Interviewer: What chemical problem does this site pose?

Designer: The target, a phage head closure protein from Eubacteriales, presents strands and loops where nonpolar side chains lie among charged ones. A nanobody must cover that surface while compensating polar groups for the water they lose. All structures and binding effects here are model predictions, and experiments might show something different.

Interviewer: The target sequence is: MFSMSAGEFRHKITILRPTIGKDEDNIPAEKLEELFITKAKVTNVRGSELRVGDGNVYKQEKRVHFRVVRNKPIKQNDVVLFNGQKFNITYVNNIEEMNRYYEIKMELVE

The starting nanobody is: QLQLVETGGGLVKPGGSLRLSCVVSGFSLRNYGMAWVRQAPGKELEWVSSISSSGISIYYEDSVKGRFTISTDNAKNTLYLQMSSLKPEDTAVYYCARLFSIGYDPSDNKIHWGQGTQVTVSS

Here is the predicted structure of the unmutated complex.
């Protein structure tokens, strides 16, 4: 199944790009600049639990689908803001190289 | 247990080269911008070079452009400064620094740095 309906893209995400700038006192700082905001389908990745020692240790990974924004390609080192939390992108796929939809995987920046 | 440990300093003749390394722990380089800072004897701190967490945005102070190269290796959690064509004016203690982020995490308003490594450029 290749097509996605617009109704599936319900969650707001923001793509942020880290850049180097200076604050008001000319002290170097990193700026997380907004690349774009879009609506996305966000789901949890199931079945990626890891057992370590006598317990279960896993990281919550999310799968995200959203429409490509023309002239604003995302990069794997970009940051995703979702529900007020920052996520690192772990995987980027331009679905079937058709330049219409991205699939990414992401995990929380702790 | 945030730590930044600089190595690679030493005594070198003018025109020589050194590569400084900064191994970090307690955080991931992937998530933070980094910088090299130096302080010559009796002088104020000077910001030498900075690199964004993405590795895409890089700054150099004018006096080192073309001679110094900043880079990161996220797999090794290590920041580098490749220095070439060294001059006596480059003599300083060099510090690795973790930058704070503006815009989306105002709670972290400190720059963290290591203990430094001495670079001496002398005949």

Numbering is sequential along each chain. What does R30→Q do in CDR1?

Designer: R30 hydrogen-bonds to the backbone of target Q76 and I89 and rests against N88. The variant scores below the start and has no reliable pose. Glutamine may be too short to reach those backbone groups.

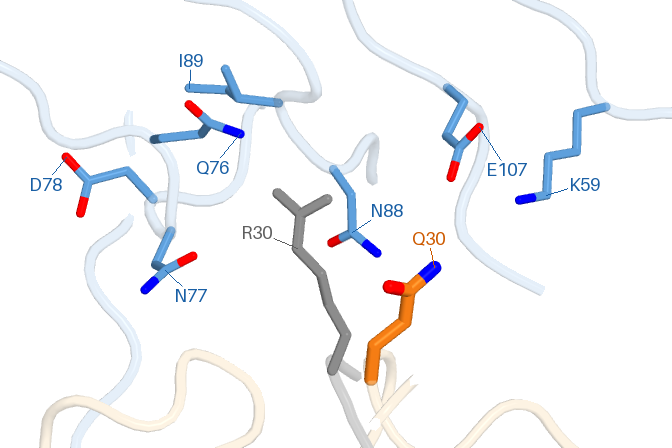
R30→Q near target Q76, N88 and I89, with the old side chain gray, the new orange and target residues blue. Each close-up shows one of several predicted models, with close polar atoms joined by dashes; the description keeps to bonds found in a majority of the models.

Interviewer: And its neighbor, N31→D?

Designer: N31 hydrogen-bonds to target N88. The replacement is expected to hurt. The binder's placement becomes uncertain, but a negative charge may be unwelcome here.

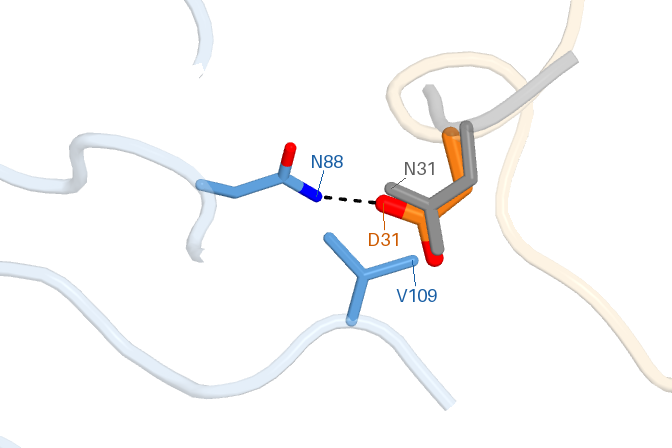
N31→D beside target N88 and V109.

Interviewer: What about I51→Y/S54→N in CDR2?

Designer: I51 grazes target I20, while S54 lies against target P18 and hydrogen-bonds with its backbone and with N77. The pair is computed to be unfavorable. No dependable pose emerges, and neither replacement can be blamed individually.

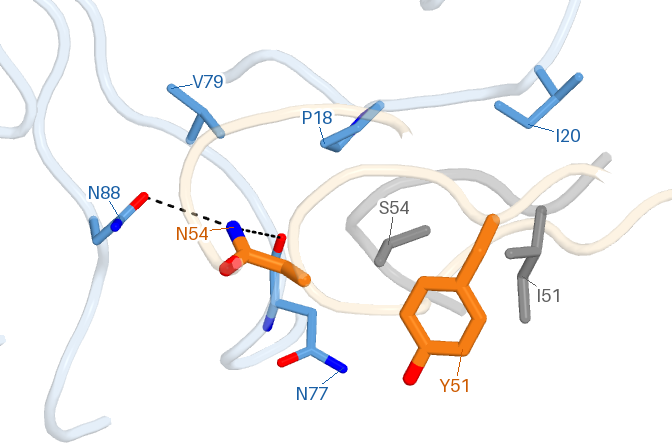
I51→Y/S54→N near target P18, I20 and N77.

Interviewer: And I56→E, in the same loop?

Designer: I56 leans on target K75. This variant scores above the start and becomes the best design so far. E56 forms a salt bridge with K75, which probably suits a lysine better than nonpolar contact alone, although binder R30 and S54 each lose a hydrogen bond.

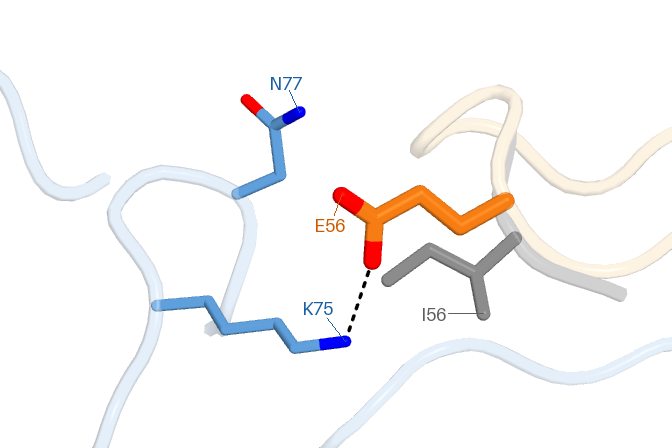
I56→E beside target K75 and N77.

Interviewer: With E56 carried forward, how does G33→Y/S57→Q fare?

Designer: G33 in CDR1 just brushes target E30. S57 in CDR2 contacts target T19 and hydrogen-bonds to the I20 backbone. The variant is expected to be a far weaker binder, with no clear placement. Either larger side chain could crowd the interface.

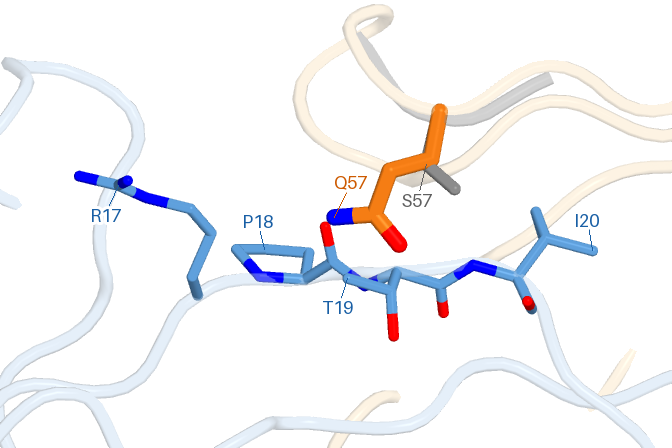
S57→Q overlaid on the earlier pose, near target T19 and I20.

Interviewer: What happens with Y32→R/S50→K?

Designer: Y32 in CDR1 hardly reaches target E30, and S50 in CDR2 sits against target I20. The pair scores far below the best design so far. There is no trustworthy pose, and this variant alone cannot separate the two effects.

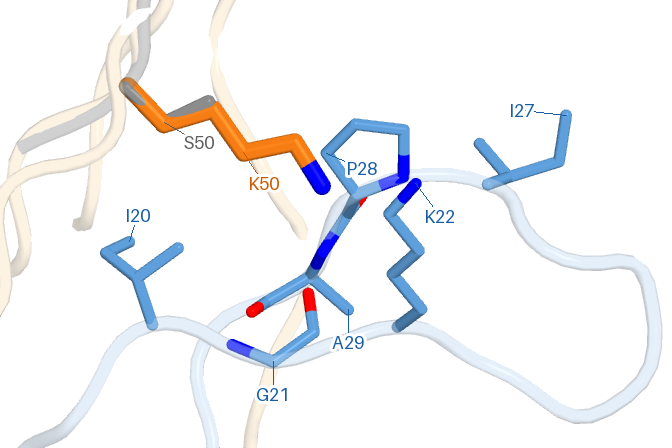
S50→K overlaid on the earlier pose, near target I20 and P28.

Interviewer: And P106→S in CDR3?

Designer: P106 has no lasting contact with the target. The replacement is computed to be neutral, so proline stays. Serine makes no steady contact either, which likely explains the indifference.

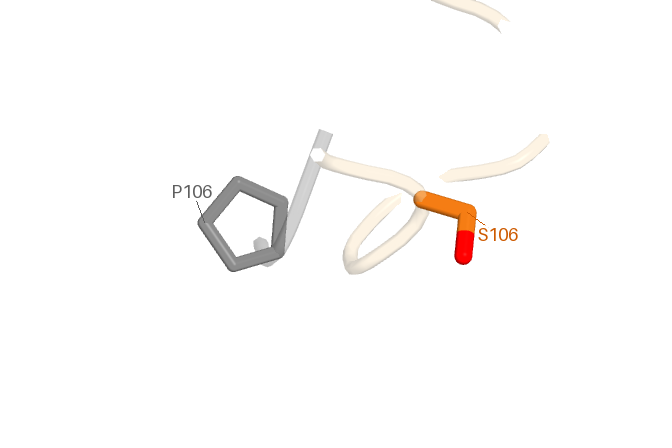
P106→S with the old binder overlaid on the new pose and no target residue close enough to draw.

Interviewer: How about L99→F/F100→L, also in CDR3?

Designer: L99 covers target P28 and A29. F100 touches target D23 and A29 and pairs with E30 through a hydrogen bond between backbones. The swap is computed to be strongly unfavorable and leaves the pose unresolved. Since composition is unchanged, shape at one or both positions probably matters.

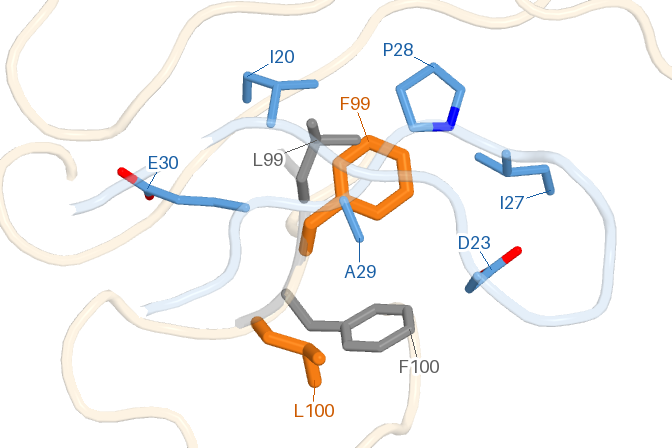
L99→F/F100→L near target D23, P28, A29 and E30.

Interviewer: What does S50→K do alone?

Designer: It replaces the small serine against target I20, and is expected to hurt badly. No convincing pose remains, perhaps because a long, charged chain cannot fit against that nonpolar residue. This replacement could account for the earlier result with Y32→R.

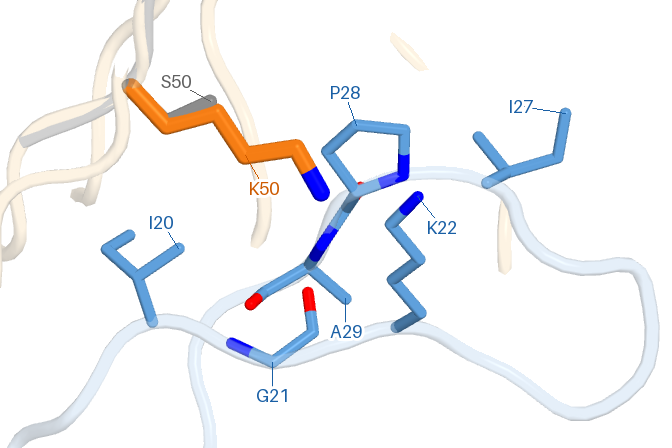
S50→K overlaid on the earlier pose, near target I20, K22 and I27.

Interviewer: And Y104→I in CDR3?

Designer: Y104 lies on target L16, L32 and L81, with a backbone hydrogen bond to K86. The variant scores about level, and tyrosine stays. Isoleucine contacts target L16, L81 and K86, while binder I102 gains a backbone bond with target L32. This leucine patch apparently accepts either a ring or a branched chain.

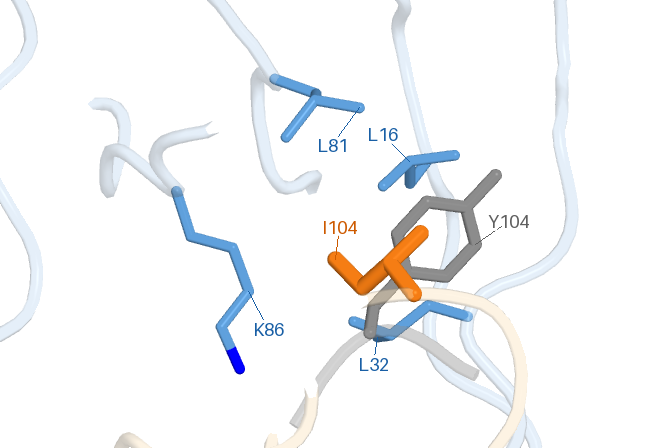
Y104→I among target L16, L32, L81 and K86.

Interviewer: What about G33→Y by itself?

Designer: The glycine only skims target E30, yet the variant scores far below the best design so far and lacks a reliable pose. There is probably no room for a ring. A residue with little contact can still matter by being small.

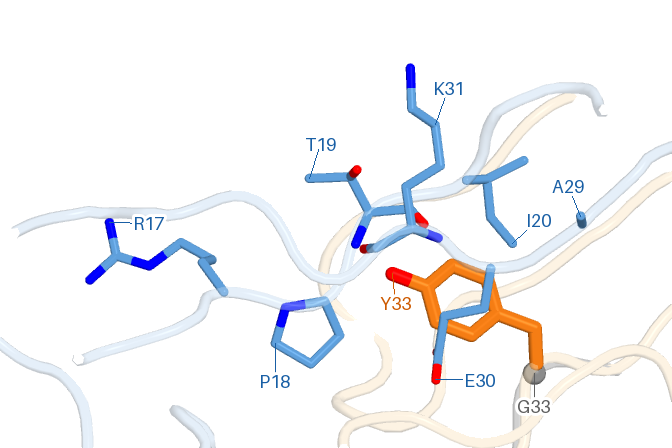
G33→Y overlaid on the earlier pose, near target I20, A29 and E30.

Interviewer: And S54→Y in CDR2?

Designer: S54 rests on target P18 and makes a backbone hydrogen bond to N77. The variant is expected to be a weaker binder. Tyrosine lies against N77 without that bond, and both it and binder S52 lose P18, suggesting that bulk displaces the loop.

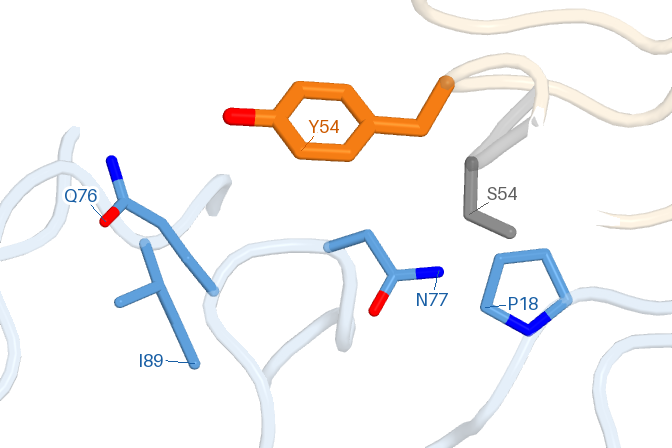
S54→Y near target P18 and N77.

Interviewer: How does S101→H in CDR3 compare?

Designer: S101 hydrogen-bonds to target E30. The replacement is computed to be favorable and is kept. Histidine retains that bond, adds one to target K86, and presses against E30 and L32. Its ring seems to supply reach and surface that serine lacks.

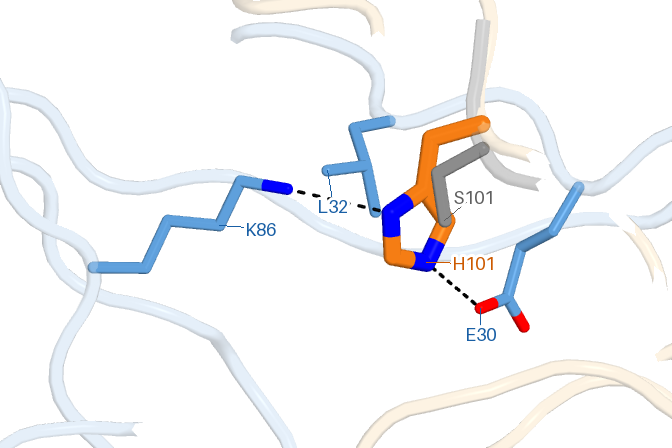
S101→H beside target E30, L32 and K86.

Interviewer: With H101 present, what does N31→D do?

Designer: N31 now touches target V109 as well as bonding to N88. Aspartate is again expected to hurt. Both contacts survive, so they do not explain it, though binder R30 loses its bond to target Q76. The charge may disturb that neighboring arginine.

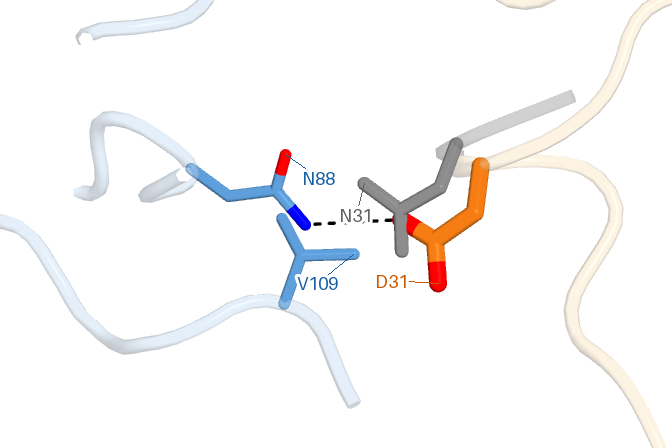
N31→D with target N88 and V109.

Interviewer: And S54→T?

Designer: In this design, S54 makes only glancing contact with target P18 and N77. Threonine is computed to be strongly unfavorable. It settles against N77, while binder R30 loses target N88 and its bonds to Q76 and I89. The added methyl may shift how the neighboring loop sits.

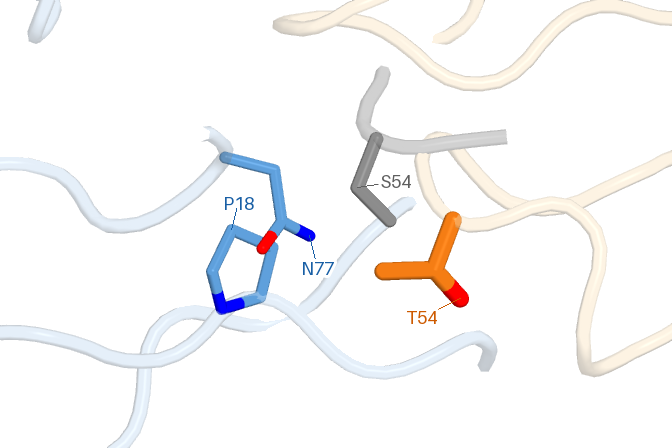
S54→T near target P18 and N77.

Interviewer: What about S50→Y/H101→N?

Designer: S50 adjoins target I20, and H101 engages target E30, L32 and K86. The variant is expected to be a much weaker binder, and its placement is uncertain. Crowding at binder position 50 would fit the lysine result, but losing histidine may contribute.

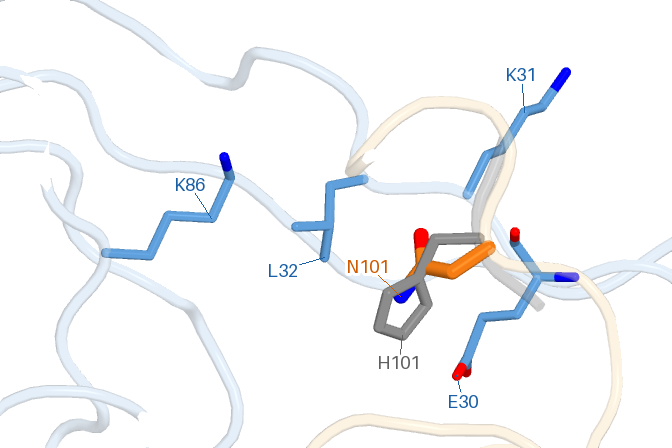
H101→N near target E30, L32 and K86.

Interviewer: And F100→K in CDR3?

Designer: F100 now lies against target D23, I27 and A29, with its backbone bonded to E30. The replacement is expected to help and is carried forward. Lysine preserves the backbone bond and forms a salt bridge with D23, plausibly a better partner for that carboxylate than an aromatic ring.

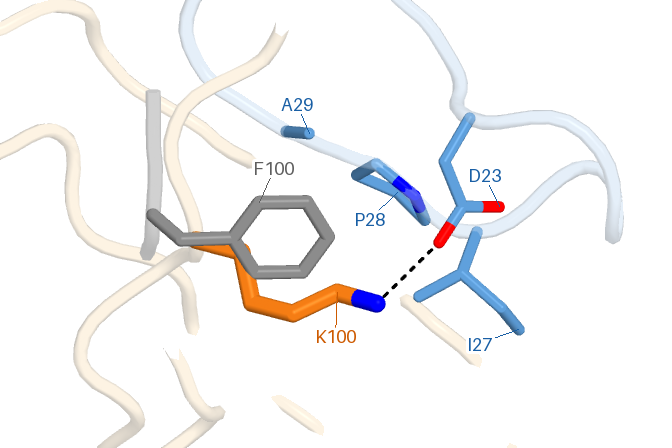
F100→K near target D23, I27 and A29.

Interviewer: How does Y32→W/H101→I fare?

Designer: Y32 grazes target E30, and H101 at this point simply rests against that residue. The pair scores above the best design so far and is kept. W32 remains marginal, I101 contacts target L32, and binder I102 gains a backbone bond with L32. Nonpolar packing and added backbone pairing may explain it, but neither replacement is isolated.

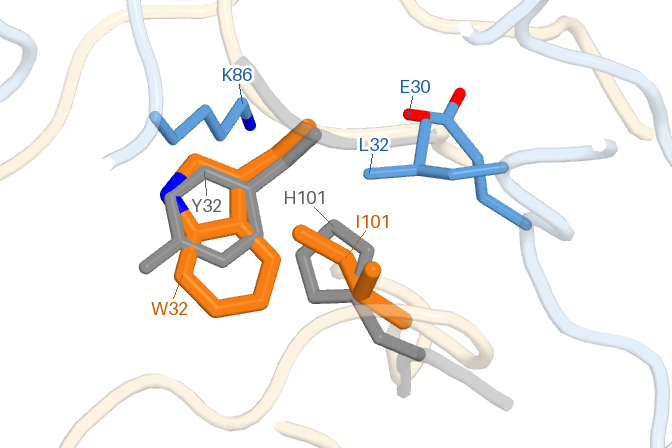
Y32→W/H101→I near target E30, L32 and K86.

Interviewer: Which design is best overall?

Designer: It carries Y32→W/I56→E/F100→K/S101→I, has a confidently predicted interface, and is expected to be a far stronger binder than the start. Its sequence is: QLQLVETGGGLVKPGGSLRLSCVVSGFSLRNWGMAWVRQAPGKELEWVSSISSSGESIYYEDSVKGRFTISTDNAKNTLYLQMSSLKPEDTAVYYCARLKIIGYDPSDNKIHWGQGTQVTVSS

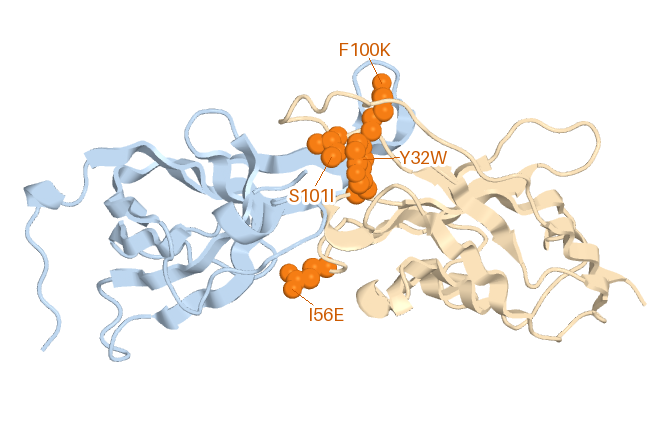
The final complex, with the target pale blue, the binder pale orange and side chains differing from the start as orange spheres.

Interviewer: What does this target want from a binder?

Designer: The predictions favor a CDR3 whose backbone pairs with target E30 and L32, supported by nonpolar side chains at binder positions 99, 101 and 102, with tyrosine or isoleucine at 104. They favor complementary charges, with binder E56 facing target K75 and binder K100 facing target D23. Binder R30 and N31 supply hydrogen bonds around target N88 and I89, as binder S53 and S57 do at target E30 and I20.

They also favor keeping binder G33, S50 and S54 small. The changes to avoid are added bulk at those positions, even threonine at 54, along with glutamine at 30, aspartate at 31, and swapping leucine and phenylalanine at 99 and 100.